# Fitting a nanobody to an acidic patch on a nuclease

The surface this nanobody covers, on a nuclease from Leptolyngbyaceae, is built from loops and neighboring helices. It mixes negatively charged glutamates with aromatic and aliphatic side chains.

Target sequence, possibly one domain of the protein: MTQDSSDLITQLKAACDNLLWITESEHPFEAFCWQDQTASDLTDEQLLELTHHSIDTIVKTVDLDSFFEFVTQSQDWYSDEEIETMKKYQQLVATLKQHLTHLKVYRLGEIQLDIYIIGQTPNSHLAGITTKAVET

Starting nanobody: QVQLQESGGGLVQAGGSLRLSCAVSGIPVSRYRMYWYRQAPGKQRELVAIITTDGDTTYADSAKGRFTISRDNTKNTVYLQMDNLKPEDTAVYYCNAKRPLRSYWGQGTQVTVSS

Computed backbone of the complex, before any changes:
Amino acid sequence: MTQDSSDLITQLKAACDNLLWITESEHPFEAFCWQDQTASDLTDEQLLELTHHSIDTIVKTVDLDSFFEFVTQSQDWYSDEEIETMKKYQQLVATLKQHLTHLKVYRLGEIQLDIYIIGQTPNSHLAGITTKAVET
Amino acid sequence: QVQLQESGGGLVQAGGSLRLSCAVSGIPVSRYRMYWYRQAPGKQRELVAIITTDGDTTYADSAKGRFTISRDNTKNTVYLQMDNLKPEDTAVYYCNAKRPLRSYWGQGTQVTVSS
Repeated sequence: MTQDSSDLITQLKAACDNLLWITESEHPFEAFCWQDQTASDLTDEQLLELTHHSIDTIVKTVDLDSFFEFVTQSQDWYSDEEIETMKKYQQLVATLKQHLTHLKVYRLGEIQLDIYIIGQTPNSHLAGITTKAVET
Repeated sequence: QVQLQESGGGLVQAGGSLRLSCAVSGIPVSRYRMYWYRQAPGKQRELVAIITTDGDTTYADSAKGRFTISRDNTKNTVYLQMDNLKPEDTAVYYCNAKRPLRSYWGQGTQVTVSS
């Protein structure tokens, strides 16, 4: 792991610290960097191999802003705690965009989902954050 | 500022009934998916019942036909009516309120069902 990759992972971990992706499950985010891959070369099959999923796992993509829409938009009736979390999500999205380009969200599976938010570093490596969801 | 306070637990004989209450302050229960979970000693926490914002209910198999989740929006309170209780229902019961931004948990109430 290079110094630049270690710095990136540290910044991503800090940005998602104490955040939970809340669906039927509640799961933290984890940061990653895959130094052997670029976004231009990533196929669904390669993504499934890198993430240790079977080849028949369903892969769907969502753009970054759509994925985070309901956690970054303010509503008048939000509690103080919800407003605090919303601001953390706004900062997380800003941090992702600051460090990574060509960001995409990959949803692996159907009801039990592994979610990978993947972008490209300045050195053309794949990096981002991952979490899990249960959607019924 | 947000508090979920469970009550209504206690000791009951098998075949008996209890009604649990979850009094909520700081958030309106009508805007949250509301859950009851339970956890027996040495076991993982398990889902018991759900009531959605639209009032739809879902139950774990172990609870179907015996337990009823309900909500009173004017009292900002969620209930779990538990009938025909069995010793395997012995657990700490937790109330939970969920939205994408926050999940709030109560401290739990003990239910003990004697044989």

Numbering runs sequentially along each chain, with no antibody scheme. All structures and binding changes here are computational predictions, not observations. Each trial mutates the baseline, meaning the best design so far, and is compared with it.

## Trial 1: Position 99

The first mutation is arginine 99 to serine, in the binder's CDR3 loop. The arginine lies against target Trp77 and forms a salt bridge with target Glu82.

The swap is expected to help, and it enters the baseline. Ser99 hydrogen-bonds to Glu82, while binder Pro28 and Tyr32 gain contact with Trp77. The smaller side chain probably leaves its neighbors room to approach.

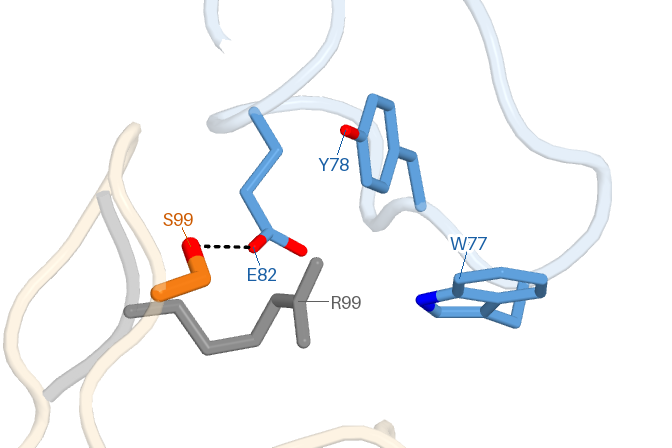
Arginine 99 to serine near target Trp77, Tyr78 and Glu82, with the old side chain gray, the new one orange and target residues blue. The close-ups each come from a single predicted structure, whose polar contacts are dashed; the discussion ignores those that don't recur across predictions.

## Trial 2: Positions 27, 33 and 103

CDR1 takes isoleucine 27 to proline and arginine 33 to leucine, and CDR3 takes serine 103 to leucine. Ile27 grazes target Ser79 and Glu82, Arg33 pairs with target Glu24, and Ser103 hydrogen-bonds to target Glu26.

The calculation strongly disfavors the set. Pro27 reaches target Trp77 and Leu103 rests on target Ile22 and Glu26, but Leu33 has no steady partner, and binder Tyr35 loses its bond to Glu24. Stripping polar partners from glutamates is a plausible cost.

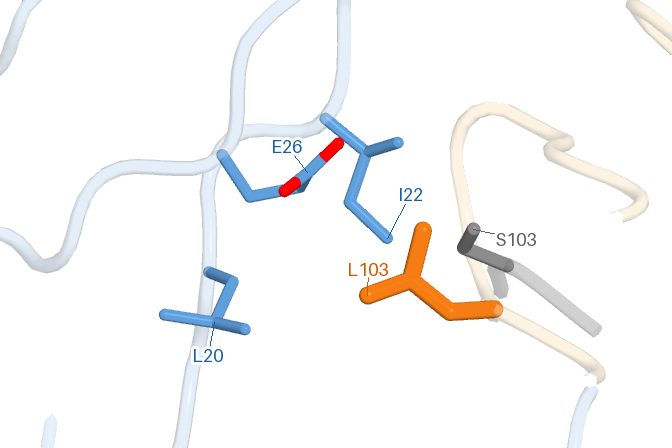
Serine 103 to leucine beside target Leu20, Ile22 and Glu26.

## Trial 3: Positions 98, 101 and 102

This trial combines lysine 98 to tyrosine, leucine 101 to tryptophan and arginine 102 to asparagine. Lys98 bonds to the target backbone at Thr23 and Glu24. Leu101 nestles among target Val71, Tyr78, Glu82, Thr85, Met86 and Tyr89, and Arg102 leans on target Glu81 and Glu82.

The variant badly underperforms in silico, with no reliable binding pose. Tryptophan may overfill the pocket, though the removal of two positive charges could also matter.

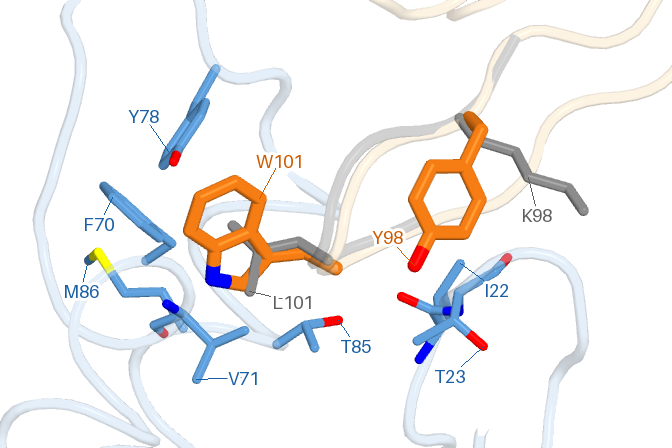
Leucine 101 to tryptophan and lysine 98 to tyrosine, overlaid on the earlier pose near target Ile22, Thr23, Val71 and Tyr78.

## Trial 4: Positions 98, 99 and 102

Next come lysine 98 to arginine, serine 99 to arginine and arginine 102 to phenylalanine. The outgoing residues contact the target's Thr23–Glu24 backbone, Glu82, and Glu81 with Glu82, respectively.

Together they are expected to hurt substantially. Arg98 keeps the backbone bonds, and the new arginines form salt bridges with target Glu26 and Glu82. However, Phe102 touches only Glu81, and binder Tyr104 leaves Glu82. The added bridges apparently cannot offset the disruption.

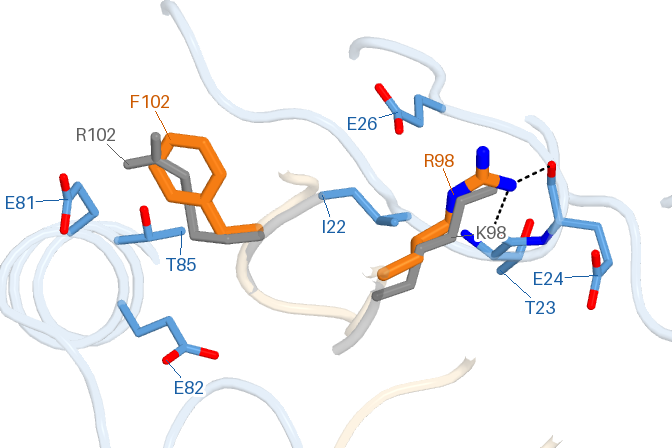
Lysine 98 to arginine and arginine 102 to phenylalanine, with target Glu24, Glu26, Glu81 and Glu82.

## Trial 5: Position 104

Tyrosine 104 to alanine trims a CDR3 residue that hydrogen-bonds to target Ser79 and Glu82 and rests against the latter.

The calculation disfavors it. Ala104 makes no lasting contact, presumably because a methyl group offers neither reach nor a hydrogen-bond donor.

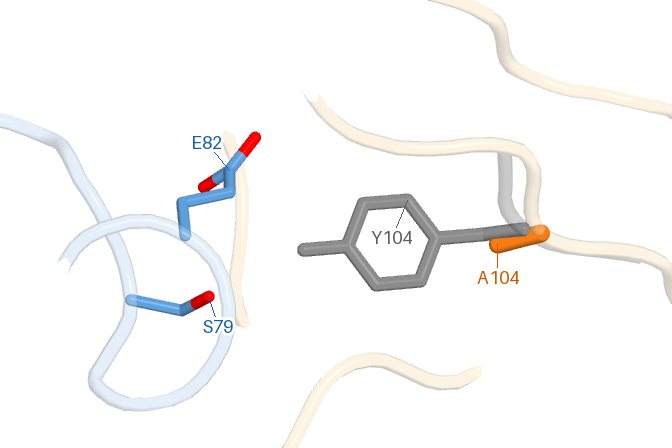
Tyrosine 104 to alanine near target Ser79 and Glu82.

## Trial 6: Positions 99 and 103

Serine 99 to arginine and serine 103 to valine remove hydroxyls that bond to target Glu82 and Glu26, respectively.

In silico, the pair underperforms by a wide margin. Arg99 lies on target Trp77, and Val103 touches target Ile22 and Glu26 without a hydrogen bond. Binder Tyr104 again loses Glu82, suggesting that arginine at 99 crowds it out.

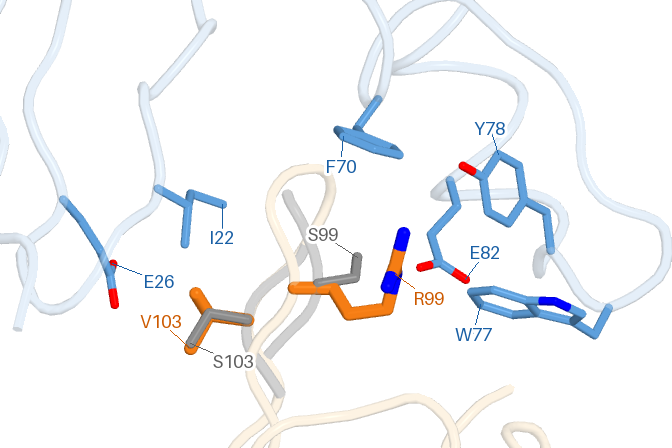
Serine 99 to arginine and serine 103 to valine, with target Ile22, Glu26, Trp77 and Glu82.

## Trial 7: Positions 31 and 32

In CDR1, the mutations are arginine 31 to tyrosine and tyrosine 32 to leucine. Both old residues touch target Trp77, and Tyr32 also hydrogen-bonds to target Glu82.

This design outperforms the baseline in silico and replaces it. Tyr31 stays against Trp77, while Leu32 has no steady contact. Binder Ile27 settles onto Trp77 and target Ser79, and the backbone of binder Val2 bonds to target Glu81. The gain may come from how the whole loop sits.

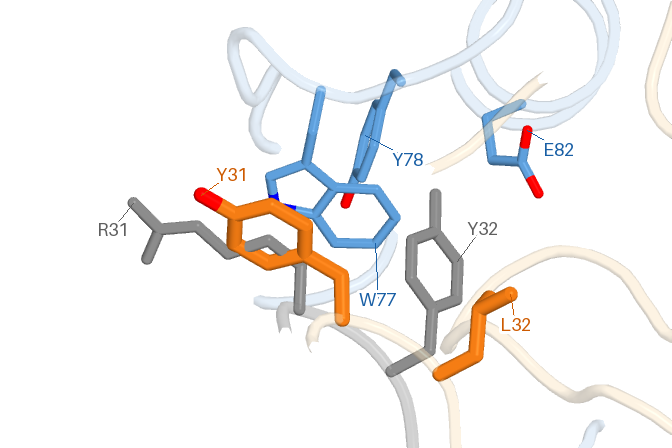
Arginine 31 to tyrosine and tyrosine 32 to leucine near target Trp77, Tyr78 and Glu82.

## Trial 8: Positions 28, 98 and 104

Proline 28 to arginine joins lysine 98 to leucine and tyrosine 104 to histidine. Pro28 brushes target Trp77, Lys98 grips the target's Ile22–Glu26 loop, including a salt bridge to Glu26, and Tyr104 bonds to target Glu82.

The combination is heavily disfavored by the calculation, which finds no dependable pose. Leucine cannot reproduce lysine's polar bonds, but that is only one possible cause.

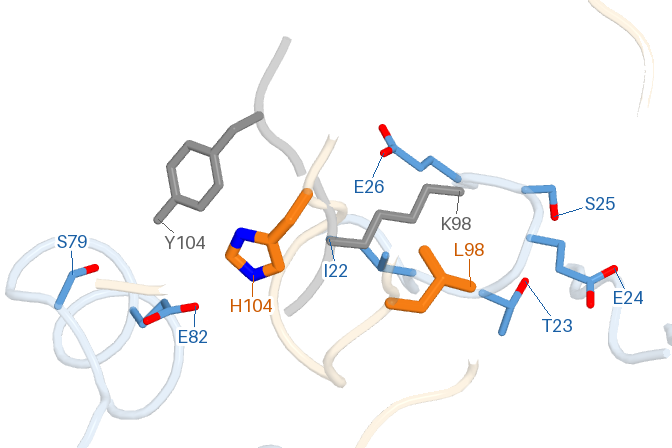
Lysine 98 to leucine and tyrosine 104 to histidine, with target Thr23, Glu24, Glu26 and Glu82.

## Trial 9: Position 31

Tyrosine 31 to methionine exchanges a ring lying on target Trp77 for a flexible chain.

It is expected to make little difference, and the baseline keeps tyrosine. Met31 covers Trp77 too, so this contact seems not to require an aromatic ring.

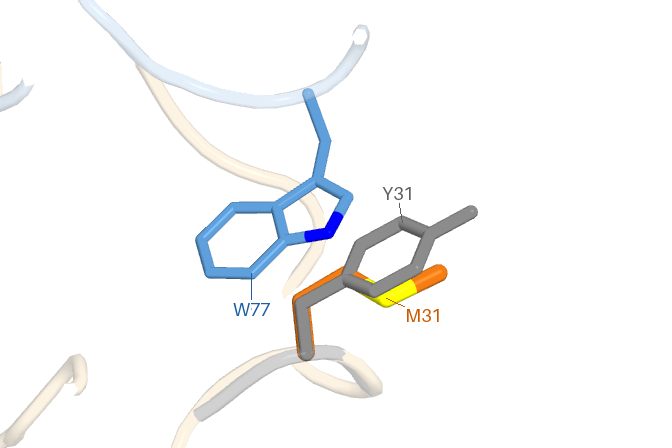
Tyrosine 31 to methionine beside target Trp77.

## Trial 10: Position 104

Tyrosine 104 to asparagine shortens the side chain that rests on and bonds to target Glu82.

The mutation is expected to hurt a great deal. Asn104 finds no steady partner, and binder Val2, Ile27 and Ser99 each lose contacts, although binder Arg102 gains salt bridges to target Glu81 and Glu82. Polarity without length appears insufficient here.

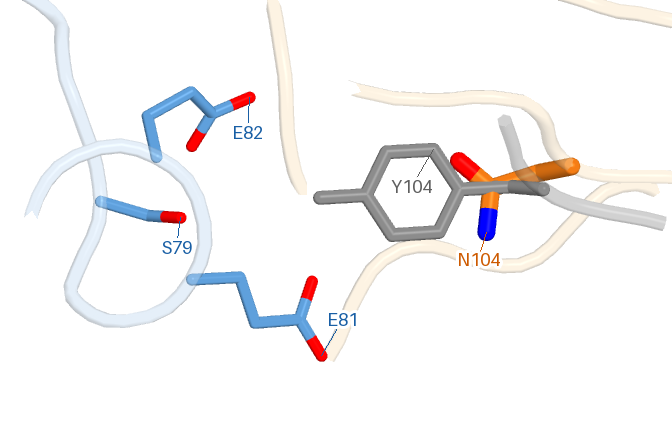
Tyrosine 104 to asparagine near target Ser79, Glu81 and Glu82.

## Trial 11: Positions 31 and 35

Tyrosine 31 to isoleucine alters a contact with target Trp77. Tyrosine 35 to histidine alters a residue that both presses against and bonds to target Glu24.

The pair underperforms in silico. Ile31 still meets Trp77 and His35 keeps the hydrogen bond, but the packing against Glu24 goes, along with binder Lys98's bonds to the target backbone. Tyr35 may help hold that loop in position.

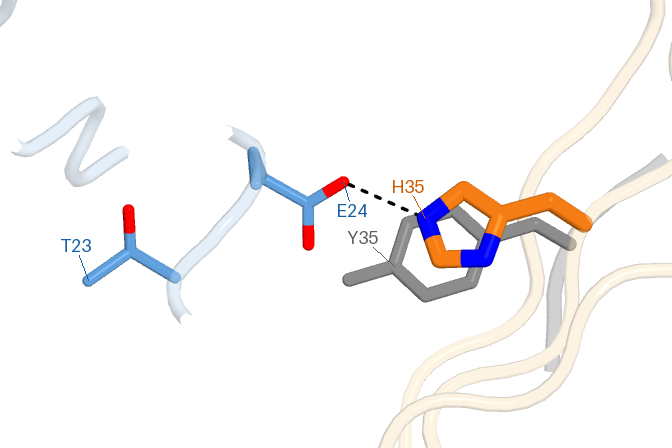
Tyrosine 35 to histidine beside target Thr23 and Glu24.

## Trial 12: Positions 35 and 100

Here the mutations are tyrosine 35 to arginine and proline 100 to phenylalanine. Tyr35 engages target Glu24, and Pro100 touches target Phe70.

The calculation disfavors the result. Phe100 retains the Phe70 contact. Arg35 forms a salt bridge with Glu24, but binder Arg33 loses its own, and binder Lys98 again releases the target backbone. The arginines may compete for one carboxylate.

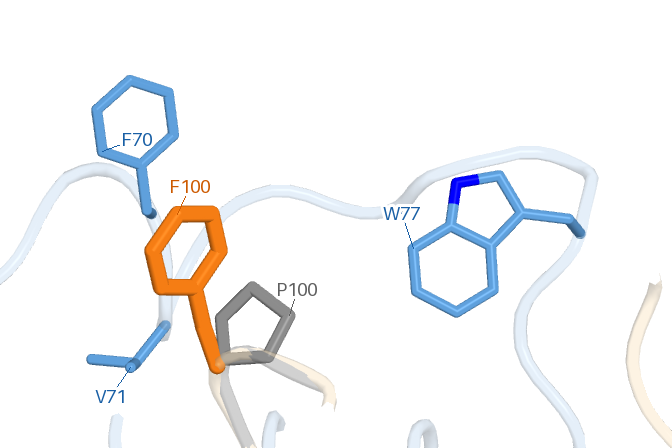
Proline 100 to phenylalanine near target Phe70, Val71 and Trp77.

## Trial 13: Positions 30, 101 and 104

This trial brings serine 30 to arginine, leucine 101 to valine and tyrosine 104 to arginine. Ser30 has no steady target contact, Leu101 fills the pocket around target Val71 and Tyr89, and Tyr104 bonds to target Glu82.

Favored by the calculation, all three enter the baseline. Arg30 stays clear of the target, and Val101 keeps the pocket contacts except Met86. Arg104 bridges to target Glu81 and Glu82, binder Arg102 pairs with Glu81, and framework Trp105 bonds to target Glu26, which loses its bridge to binder Lys98. Charge matching is a likely benefit, though no mutation is tested alone.

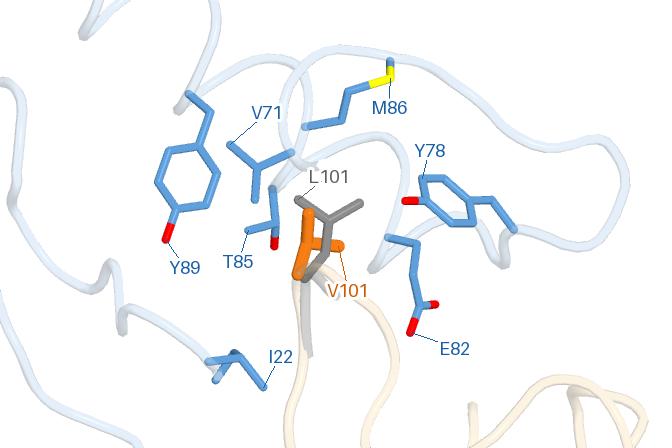
Leucine 101 to valine among target Val71, Tyr78, Thr85, Met86 and Tyr89.

## Trial 14: Position 32

Leucine 32 to tyrosine restores the starting residue where leucine only skims target Trp77.

The reversal underperforms sharply in silico. Tyr32 meets Trp77 and bonds to target Glu82, but binder Ile27 loses Trp77 and target Ser79, and binder Lys98 loses target Thr23. The larger ring probably displaces more useful contacts than it makes.

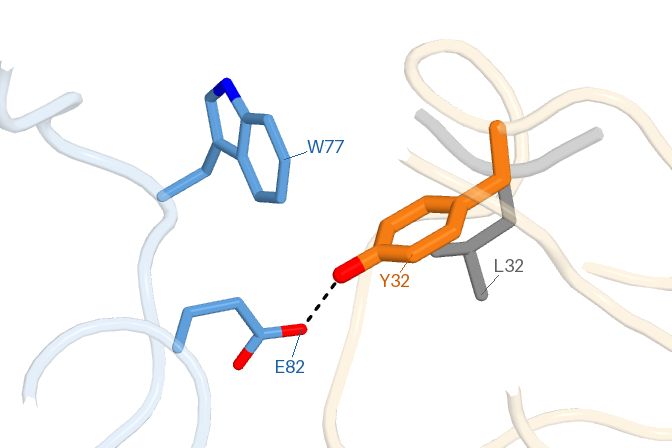
Leucine 32 to tyrosine near target Trp77 and Glu82.

## Trial 15: Positions 27 and 100

Isoleucine 27 to glutamate and proline 100 to lysine put charges on residues that flank target Trp77. Ile27 also touches target Ser79.

These mutations are expected to hurt severely, and no trustworthy pose emerges. Burying charges beside the ring could be costly, as could losing proline's rigidity.

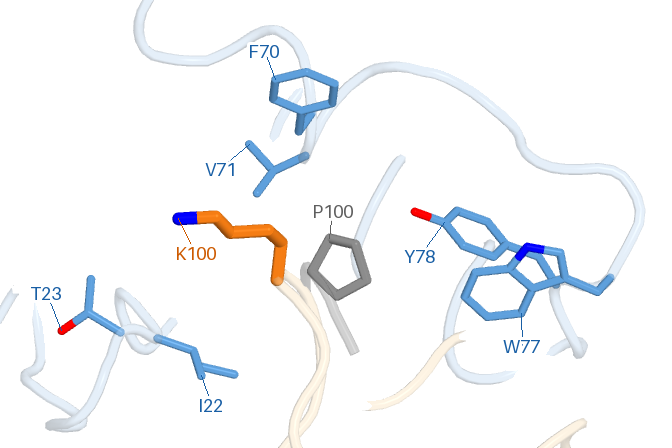
Proline 100 to lysine near target Phe70, Val71, Trp77 and Tyr78.

## Trial 16: Positions 27, 96 and 103

Isoleucine 27 to threonine accompanies asparagine 96 to lysine and serine 103 to tryptophan. Ile27 rests on target Trp77 and Ser79. Asn96 just reaches target Glu26, to which Ser103 hydrogen-bonds.

The calculation strongly disfavors this variant and cannot place it with confidence. Extra bulk near Glu26 may be responsible, but there are no contacts to confirm it.

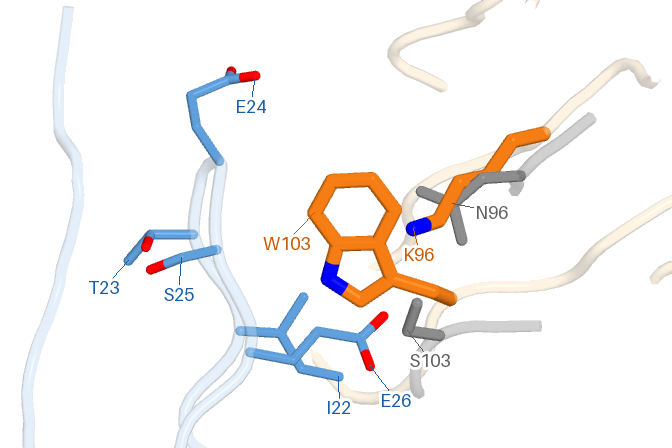
Serine 103 to tryptophan and asparagine 96 to lysine beside the target loop from Ile22 to Glu26.

## What this target wants

The best design is the one from trial 13: QVQLQESGGGLVQAGGSLRLSCAVSGIPVRYLRMYWYRQAPGKQRELVAIITTDGDTTYADSAKGRFTISRDNTKNTVYLQMDNLKPEDTAVYYCNAKSPVRSRWGQGTQVTVSS

It carries Arg30, Tyr31, Leu32, Ser99, Val101 and Arg104. It far outperforms the starting nanobody in silico, with a confidently predicted interface.

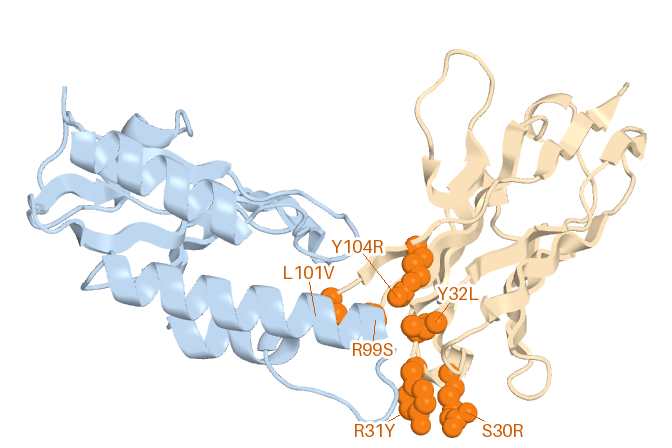
The final complex, with the target pale blue, the binder pale orange and side chains that differ from the start as orange spheres.

The predictions favor positive or hydrogen-bonding partners for the target's glutamates. Binder Arg33 and Tyr35 serve Glu24, Ser103 and Trp105 serve Glu26, and Arg102 and Arg104 face Glu81 and Glu82. Binder Lys98 holds the neighboring target backbone at Thr23 and Glu24.

They also favor nonpolar cover for target Trp77, from binder Ile27, Pro100 and tyrosine or methionine at 31. A compact aliphatic residue suits the pocket at 101, while serine at 99 and leucine at 32 seem to leave their neighbors room.

The clearest things to avoid are arginine at 99, tyrosine at 32 and short side chains at 104. Replacing Tyr35, Lys98 or Ser103, or putting charges at 27 and 100, also fares poorly in the calculation, though only in combinations that leave the individual costs uncertain.